The target, a GNAT family N-acetyltransferase from Bacillaceae: MHLIEIRRPLETDRKELQHFFDIMLKSTFDKNGIANLVEDRQMELQEKQDQLNEDFASGGKKRYFLLATDKATGDLLGCIAYGPVSALIVRETKGEFTDMLEVGTAFVHPDHQNKGIGTLLLQAILEVLKSKGIKEYCLDSGYQLAQKVWTKKLGSPYLLLEDYWGEGAHHMIWRRQMDK

The starting design, a 76-residue minibinder: MLGLSSEPPDIPYRAAMRLKFEYRPRVLEVLREAKTEEERERLAEEIKEEVAREHPEVEDDLDWLIAFFFYREEGL

Here is the predicted structure of the unmutated complex.
Amino acid sequence: MHLIEIRRPLETDRKELQHFFDIMLKSTFDKNGIANLVEDRQMELQEKQDQLNEDFASGGKKRYFLLATDKATGDLLGCIAYGPVSALIVRETKGEFTDMLEVGTAFVHPDHQNKGIGTLLLQAILEVLKSKGIKEYCLDSGYQLAQKVWTKKLGSPYLLLEDYWGEGAHHMIWRRQMDK
Amino acid sequence: MLGLSSEPPDIPYRAAMRLKFEYRPRVLEVLREAKTEEERERLAEEIKEEVAREHPEVEDDLDWLIAFFFYREEGL
């Protein structure tokens, strides 16, 4: 029986989180058949590290992470964050989403998937946004497995960019209203 | 970030990201060393000229790319 704690990251979590990002990106790239895109994976890893730095430097005001940890072992089970909308979303929405907050960096450790941890993390981060009076948010994914998860949880995407990453490799962007 | 809120450029996003990563050390050096906005603009123009020489295929997207290179690098 897993007792799960949802909490903010501390500076003492930094090294474990950086390692977790590396594990999760390697797993994601492997499962999507793009393990050979090492430079792309390294760029994404740097982006996640930059986001964590934004959180710490701003005290959660510019970027805001939540962690799921096992209360008994302290093991990091997953994370999720919100922050300023990405350049990709701004570009592809032709500026429409420029001032929107984005929910992303939603990772659940491969050994702990399908146990409701992702739903707990999503519920928790949305409650934070709601408590701050935020009325809507967006997110995106170019990863096929994540697209299935988000479509099930959120419904159809706001924008489908067919073949964005190459033949058969789409990109999806969601827009969601708080309290719906 | 005005350069990223307009009509999308022709360059594919993944290619733009690879170029941003390639030039990131130069961008961070400019942000660290420039003392005035005028100096920052001059040094950014030098980066633009280097990109134009090394990657002539992105000529039509240069202004967008330079804005993209600096996007969210300030204040980190």

One side of the target site is an acidic helix carrying Asp40, Met43, Glu44, Glu47 and Asp50. The other runs from Pro84 to Arg91, with Tyr164 and Trp165 in a nearby loop. The binder faces the site with its first and third helices and terminal loops. All structures and binding changes here come from a computational model, not from measurement. Edited residues always belong to the binder.

## Design 1

Are Pro8→Arg, Phe21→Leu and Arg24→Glu bad news for predicted binding?

Yes, it suffers badly, and the model cannot place the binder reliably. Loop residue Pro8 originally touches target Lys94, while in the first helix Phe21 covers target Met43 and Gln46, and Arg24 pairs with target Asp50. Glutamate would turn that attraction into repulsion, though no edit is tested alone.

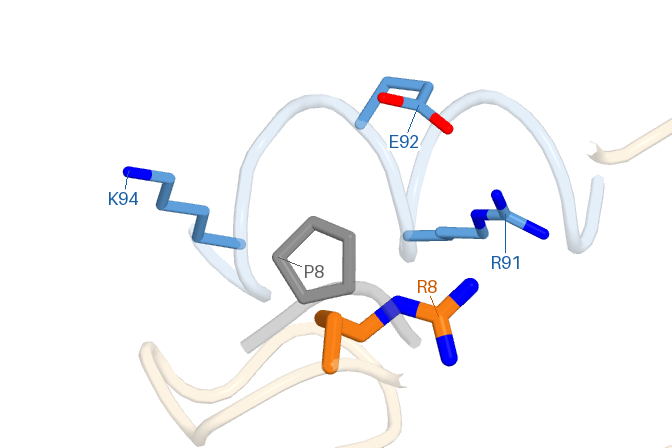
Pro8→Arg overlaid on the earlier pose near target Arg91, Glu92 and Lys94, with the old side chain gray, the new orange and target residues blue. Only one of the repeated predictions is pictured each time, with dashes for its possible hydrogen bonds; the description keeps to bonds found in a majority of the models.

## Design 2

How would you characterise the predicted effect of Pro8→Trp and Arg18→His?

Strongly unfavourable, with no dependable complex. Arg18, in the first helix, forms a salt bridge with target Asp40 that a mostly neutral histidine would give up. Tryptophan also removes proline's restraint on the loop. Either could matter.

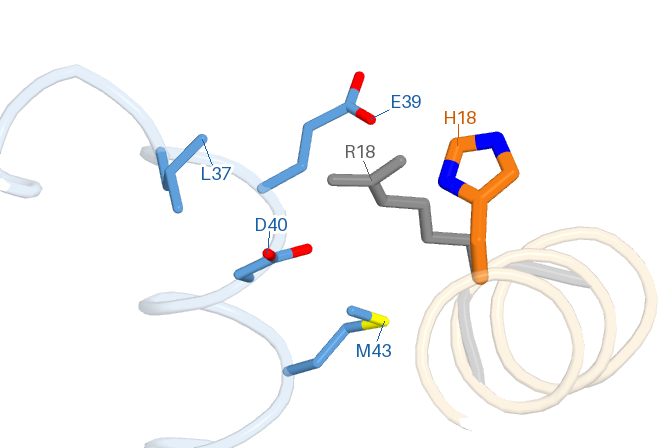
Arg18→His overlaid on the earlier pose near target Glu39, Asp40 and Met43.

## Design 3

In the model, do Pro8→Leu, Met17→Lys and Glu22→Gln tighten or loosen the complex?

They loosen it greatly, leaving its geometry uncertain. In the first helix, Met17 rests against target Met43, while Glu22 has no lasting partner. Pro8 is replaced in all three designs so far, which suggests that its rigidity helps.

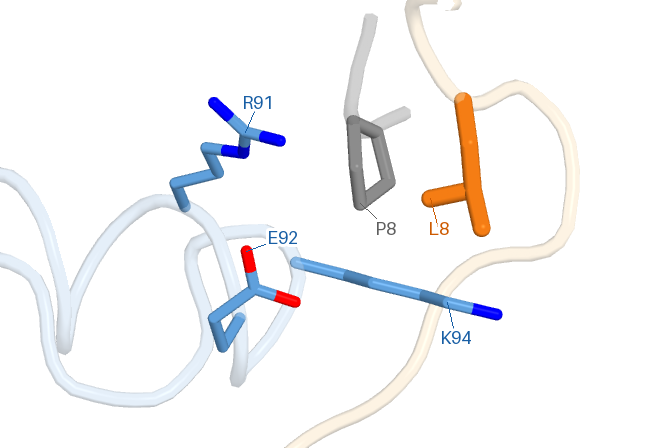
Pro8→Leu overlaid on the earlier pose near target Arg91, Glu92 and Lys94.

## Design 4

Do Phe68→Trp and Tyr71→Phe spell trouble for predicted binding?

Yes, it falls steeply, and no convincing arrangement emerges. Both original rings, on the third helix, lie against target Ala87. Tryptophan may be too bulky there, and phenylalanine lacks tyrosine's hydrogen-bonding hydroxyl.

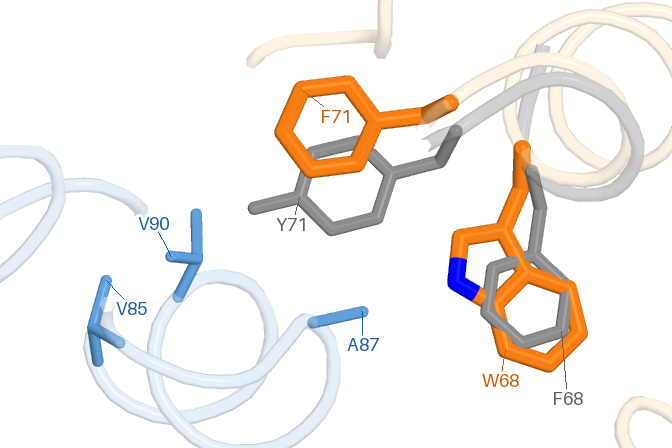
Phe68→Trp and Tyr71→Phe overlaid on the earlier pose near target Val85, Ala87 and Val90.

## Design 5

What is the predicted effect of Pro8→Lys and Arg18→His?

Very unfavourable, with the binder's position unresolved. Lysine would put a positive charge beside target Lys94, but neutral replacements for Pro8 fare poorly too, so losing proline is the simpler explanation. Histidine's share remains unknown.

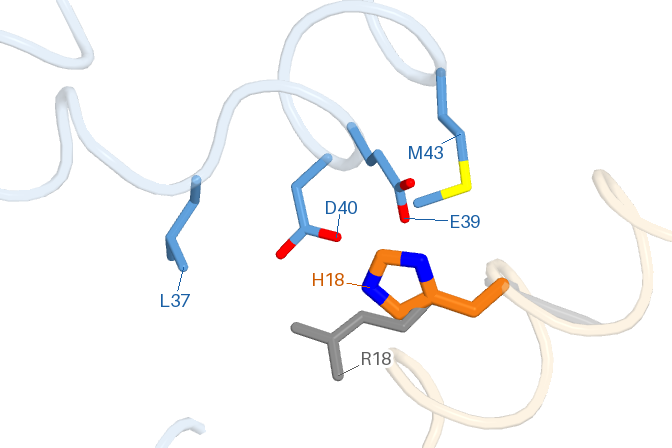
Arg18→His overlaid on the earlier pose near target Leu37, Asp40 and Met43.

## Design 6

Do Glu22→Lys and Gly75→Arg tighten or loosen the modelled complex?

They tighten it, and this becomes the running best. Neither position 22 nor position 75, in the final loop, touches the target steadily before or after, so direct contacts do not explain the gain. Elsewhere, binder Tyr13 and Arg14 gain hydrogen bonds to the backbones of target Leu88 and Trp165, respectively. Binder Tyr71 reaches target Ser86, while Met17 eases away from target Met43.

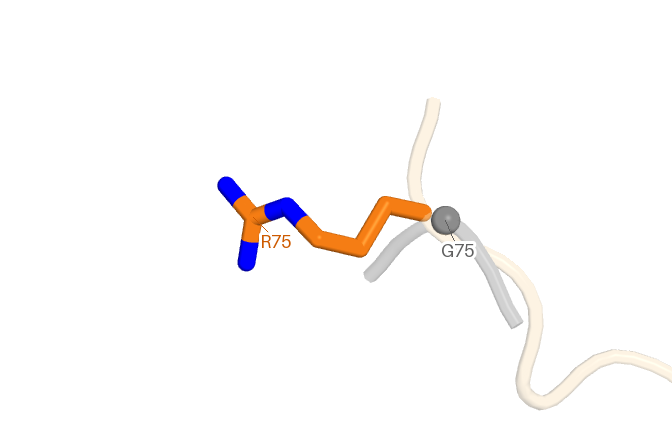
Gly75→Arg, with no target residue close enough to draw.

## Design 7

Are Pro12→Leu and Phe68→Gln bad news for predicted binding?

Yes, very: the model finds no trustworthy fit. Loop residue Pro12 only grazes target Arg91. Phe68 provides a nonpolar face for target Ala87, which polar glutamine would probably replace poorly.

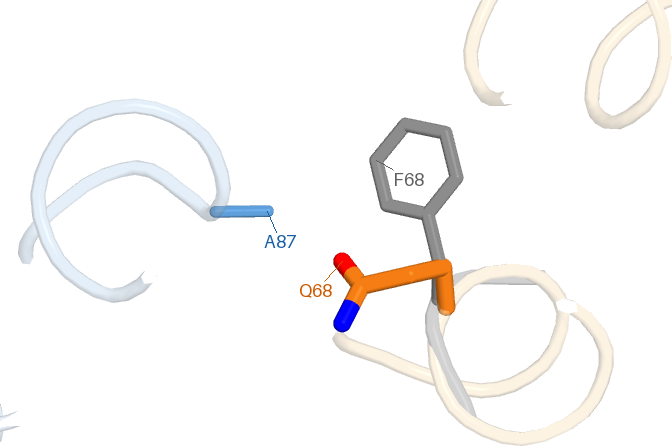
Phe68→Gln overlaid on the earlier pose near target Ala87.

## Design 8

How do Pro9→Tyr, Tyr13→Phe and Arg72→Ala affect predicted binding?

It suffers heavily, and the docking becomes unreliable. In the running best, loop residue Pro9 leans on target Arg91, and third-helix Arg72 on target Pro84. Tyr13, in the first helix, nestles among target Leu88, Arg91, Tyr164 and Trp165. Phenylalanine keeps the ring but drops the hydroxyl that probably bonds to Leu88.

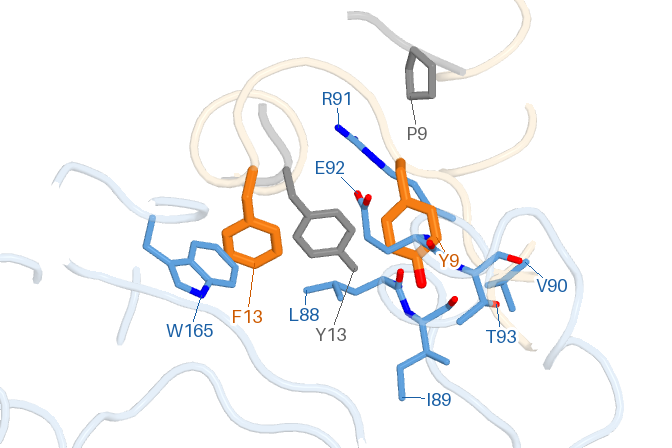
Tyr13→Phe and Pro9→Tyr overlaid on the earlier pose near target Leu88, Arg91 and Trp165.

## Design 9

In the model, do Arg14→Gly, Met17→Tyr and Arg72→Gln tighten or loosen the complex?

They loosen it sharply, with no settled placement. First-helix Arg14 links target Asp40, by a salt bridge, to target Trp165. Glycine offers neither charge nor reach and tends to destabilise helices, making it a plausible culprit among the three.

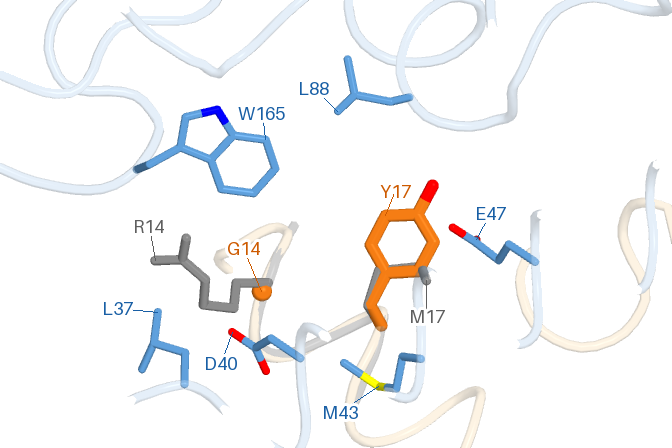
Arg14→Gly and Met17→Tyr overlaid on the earlier pose near target Asp40, Met43 and Trp165.

## Design 10

Should Pro9→Trp, Met17→Arg and Phe21→Val be expected to hurt binding?

Yes, predicted binding drops far, and the binding mode is uncertain. Arginine could in principle suit the acidic helix. However, valine is probably too short to cover target Met43 as Phe21 does, and tryptophan may disturb the loop beside target Arg91.

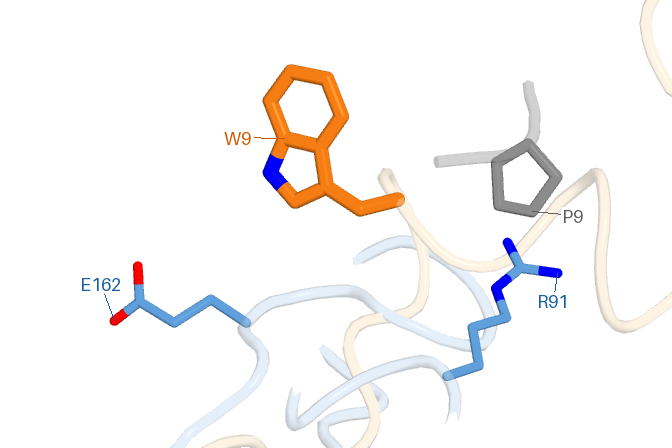
Pro9→Trp overlaid on the earlier pose near target Arg91 and Glu162.

## Design 11

How would you characterise the predicted effect of Ile11→Gln, Met17→Arg and Tyr71→Ser?

Highly unfavourable, with no credible interface. Loop residue Ile11 bonds to target Arg91 through its backbone, which glutamine could also do. Serine is unlikely to match Tyr71, which lies across target Ser86 and Ala87 and hydrogen-bonds to the backbone of target Val85. Arginine's contribution cannot be separated.

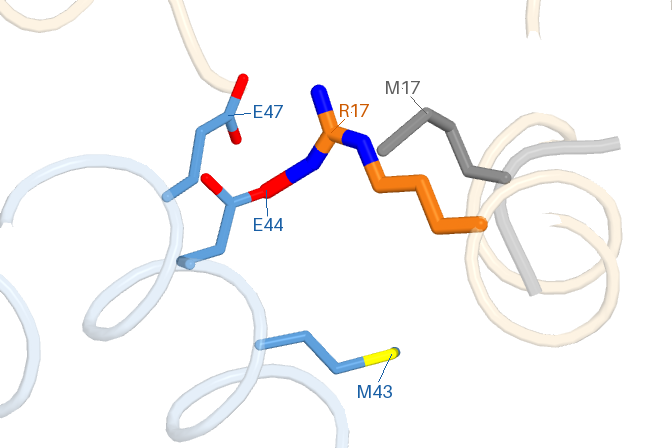
Met17→Arg near target Met43, Glu44 and Glu47.

## Design 12

Do Leu4→Phe, Pro9→Val and Arg14→Tyr tighten or loosen the modelled complex?

They loosen it severely, and the binder cannot be positioned with confidence. Loop residue Leu4 only skims target Ala87, Val90 and Arg91. The likelier costs are Pro9's rigidity and Arg14's salt bridge to target Asp40, which tyrosine cannot form.

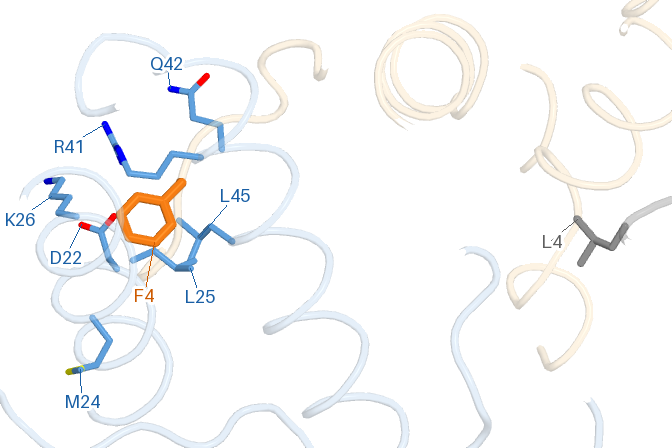
Leu4→Phe overlaid on the earlier pose near target Met24, Leu25 and Leu45.

## Design 13

Are Ser6→Lys, Met17→Lys and Glu73→Tyr bad news for predicted binding?

No, good news: it rises, and all three edits join the running best. Where Met17 makes only glancing contact, lysine lies along target Met43 and forms salt bridges with target Glu44 and Glu47. Its hydrocarbon stem and charged tip seem to suit this mixed surface, so Design 3 may owe its loss to its other edits.

Lys6, in the opening loop, just reaches target Lys94 and Gly95, while third-helix Tyr73 has no steady partner. Binder Leu4 and Arg24 gain contacts with target Ala87 and Gln46, respectively, but the two backbone bonds from Design 6 disappear.

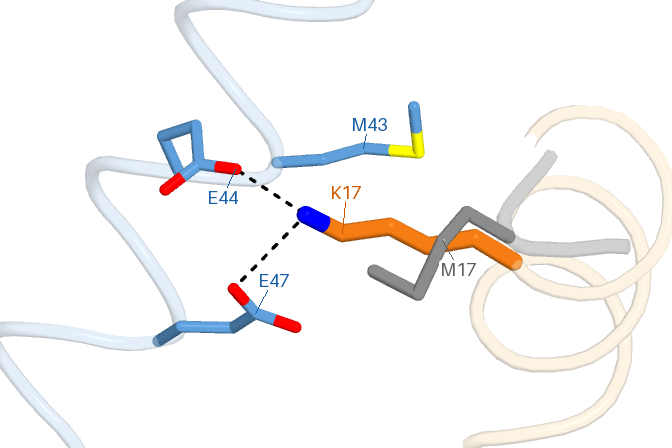
Met17→Lys near target Met43, Glu44 and Glu47.

## Design 14

What is the predicted effect of Arg14→Gln and Arg24→Gly?

Strongly unfavourable. Both positions lose steady contact, removing the salt bridges to target Asp40 and Asp50. The binder shifts, and its Tyr13, Lys17 and Phe21 slip off target Trp165, Met43 and Glu47, respectively. The two arginines appear to hold the first helix in register.

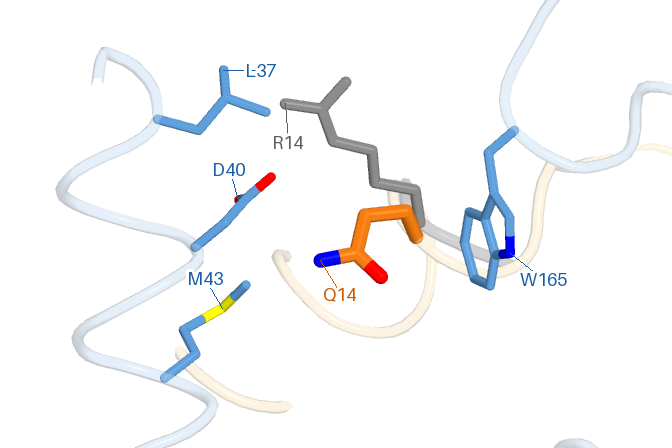
Arg14→Gln near target Asp40, Met43 and Trp165.

## Design 15

In the model, do Pro12→Asp, Arg18→His and Arg72→Asp tighten or loosen the complex?

They tighten it, giving a new running best. Arg72 has come to sit near the like-charged target Arg63. Aspartate removes that likely repulsion, and a backbone hydrogen bond forms with target Lys62. His18 trades the salt bridge to target Asp40 for a hydrogen bond and touches target Glu39 and Met43. Asp12, like Pro12, only brushes target Arg91. The credit cannot be divided, but histidine is tolerated here, which points further to the Pro8 edits in Designs 2 and 5.

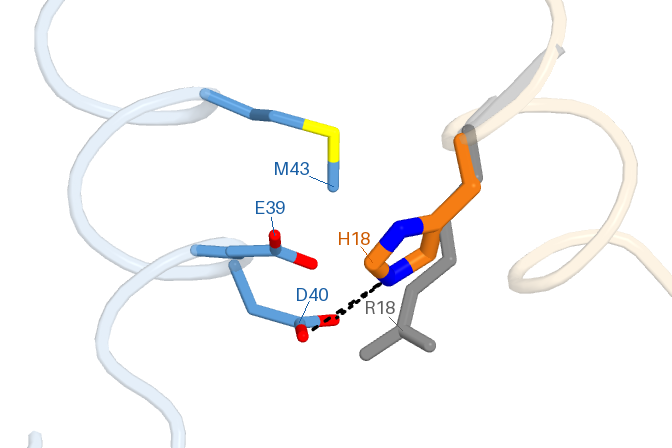
Arg18→His near target Glu39, Asp40 and Met43.

## Design 16

Do Asp12→Glu, Arg24→Tyr and Arg75→Glu spell trouble for predicted binding?

Yes, it plunges, and no reliable complex forms. Tyrosine forfeits the salt bridge to target Asp50. In the running best, Arg75 now rests on target Pro84 and hydrogen-bonds to the backbone of target Thr98, a role for which glutamate probably lacks the donor groups.

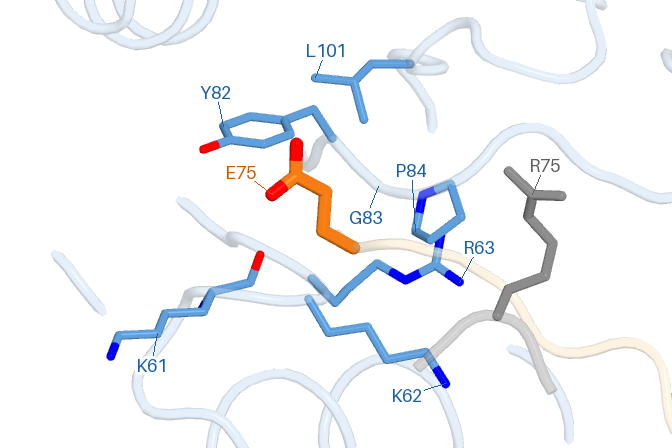
Arg75→Glu overlaid on the earlier pose near target Lys62, Arg63 and Pro84.

## Design 17

How do Tyr71→Arg, Asp72→Asn and Arg75→His affect predicted binding?

It suffers greatly, leaving the arrangement in doubt. The edits remove Tyr71's ring from target Ser86 and Ala87, neutralise the acid near target Lys62, and shorten the side chain reaching target Thr98. Any of these might contribute.

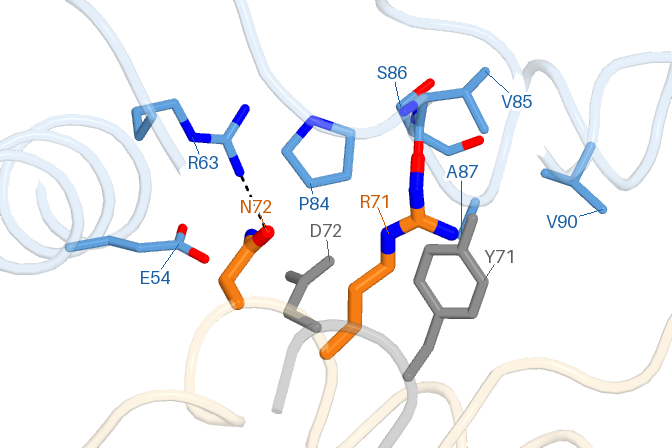
Tyr71→Arg and Asp72→Asn near target Arg63, Val85, Ser86 and Ala87.

## What the target wants

The overall best is Design 15, which combines the edits of Designs 6, 13 and 15. It has a confidently modelled interface and is predicted to bind far better than the start.

Its sequence: MLGLSKEPPDIDYRAAKHLKFKYRPRVLEVLREAKTEEERERLAEEIKEEVAREHPEVEDDLDWLIAFFFYDYERL

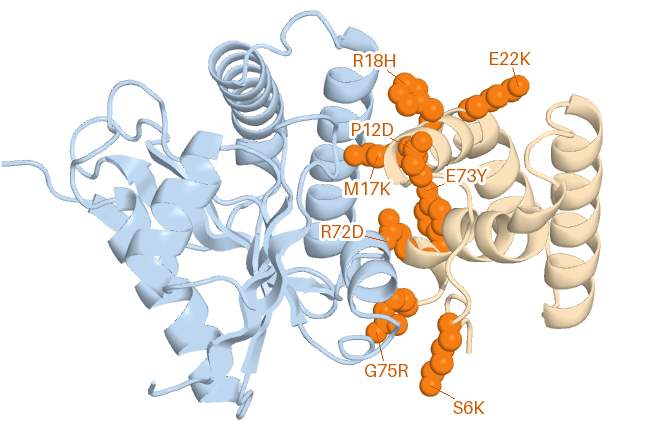
The final complex, with the target pale blue, the binder pale orange and side chains that differ from the start as orange spheres.

The predictions favour a first helix with long, positive side chains facing the target's acids: Arg14 for Asp40, Lys17 for Glu44 and Glu47, and Arg24 for Asp50. Binder His18 and Phe21 help cover target Met43.

On the other side, they favour aromatic rings: binder Tyr13 by target Leu88 and Trp165, Trp64 by target Arg91, and Phe68 and Tyr71 by target Ala87. Aspartate at binder position 72 seems to suit the basic target Lys62 and Arg63, while binder Arg75 reaches the backbone of target Thr98.

They disfavour replacing binder Pro8 or Pro9, removing the positive charge at 14 or 24, and altering the rings at 13, 21, 68 or 71. Because every design combines edits, these preferences remain inferences.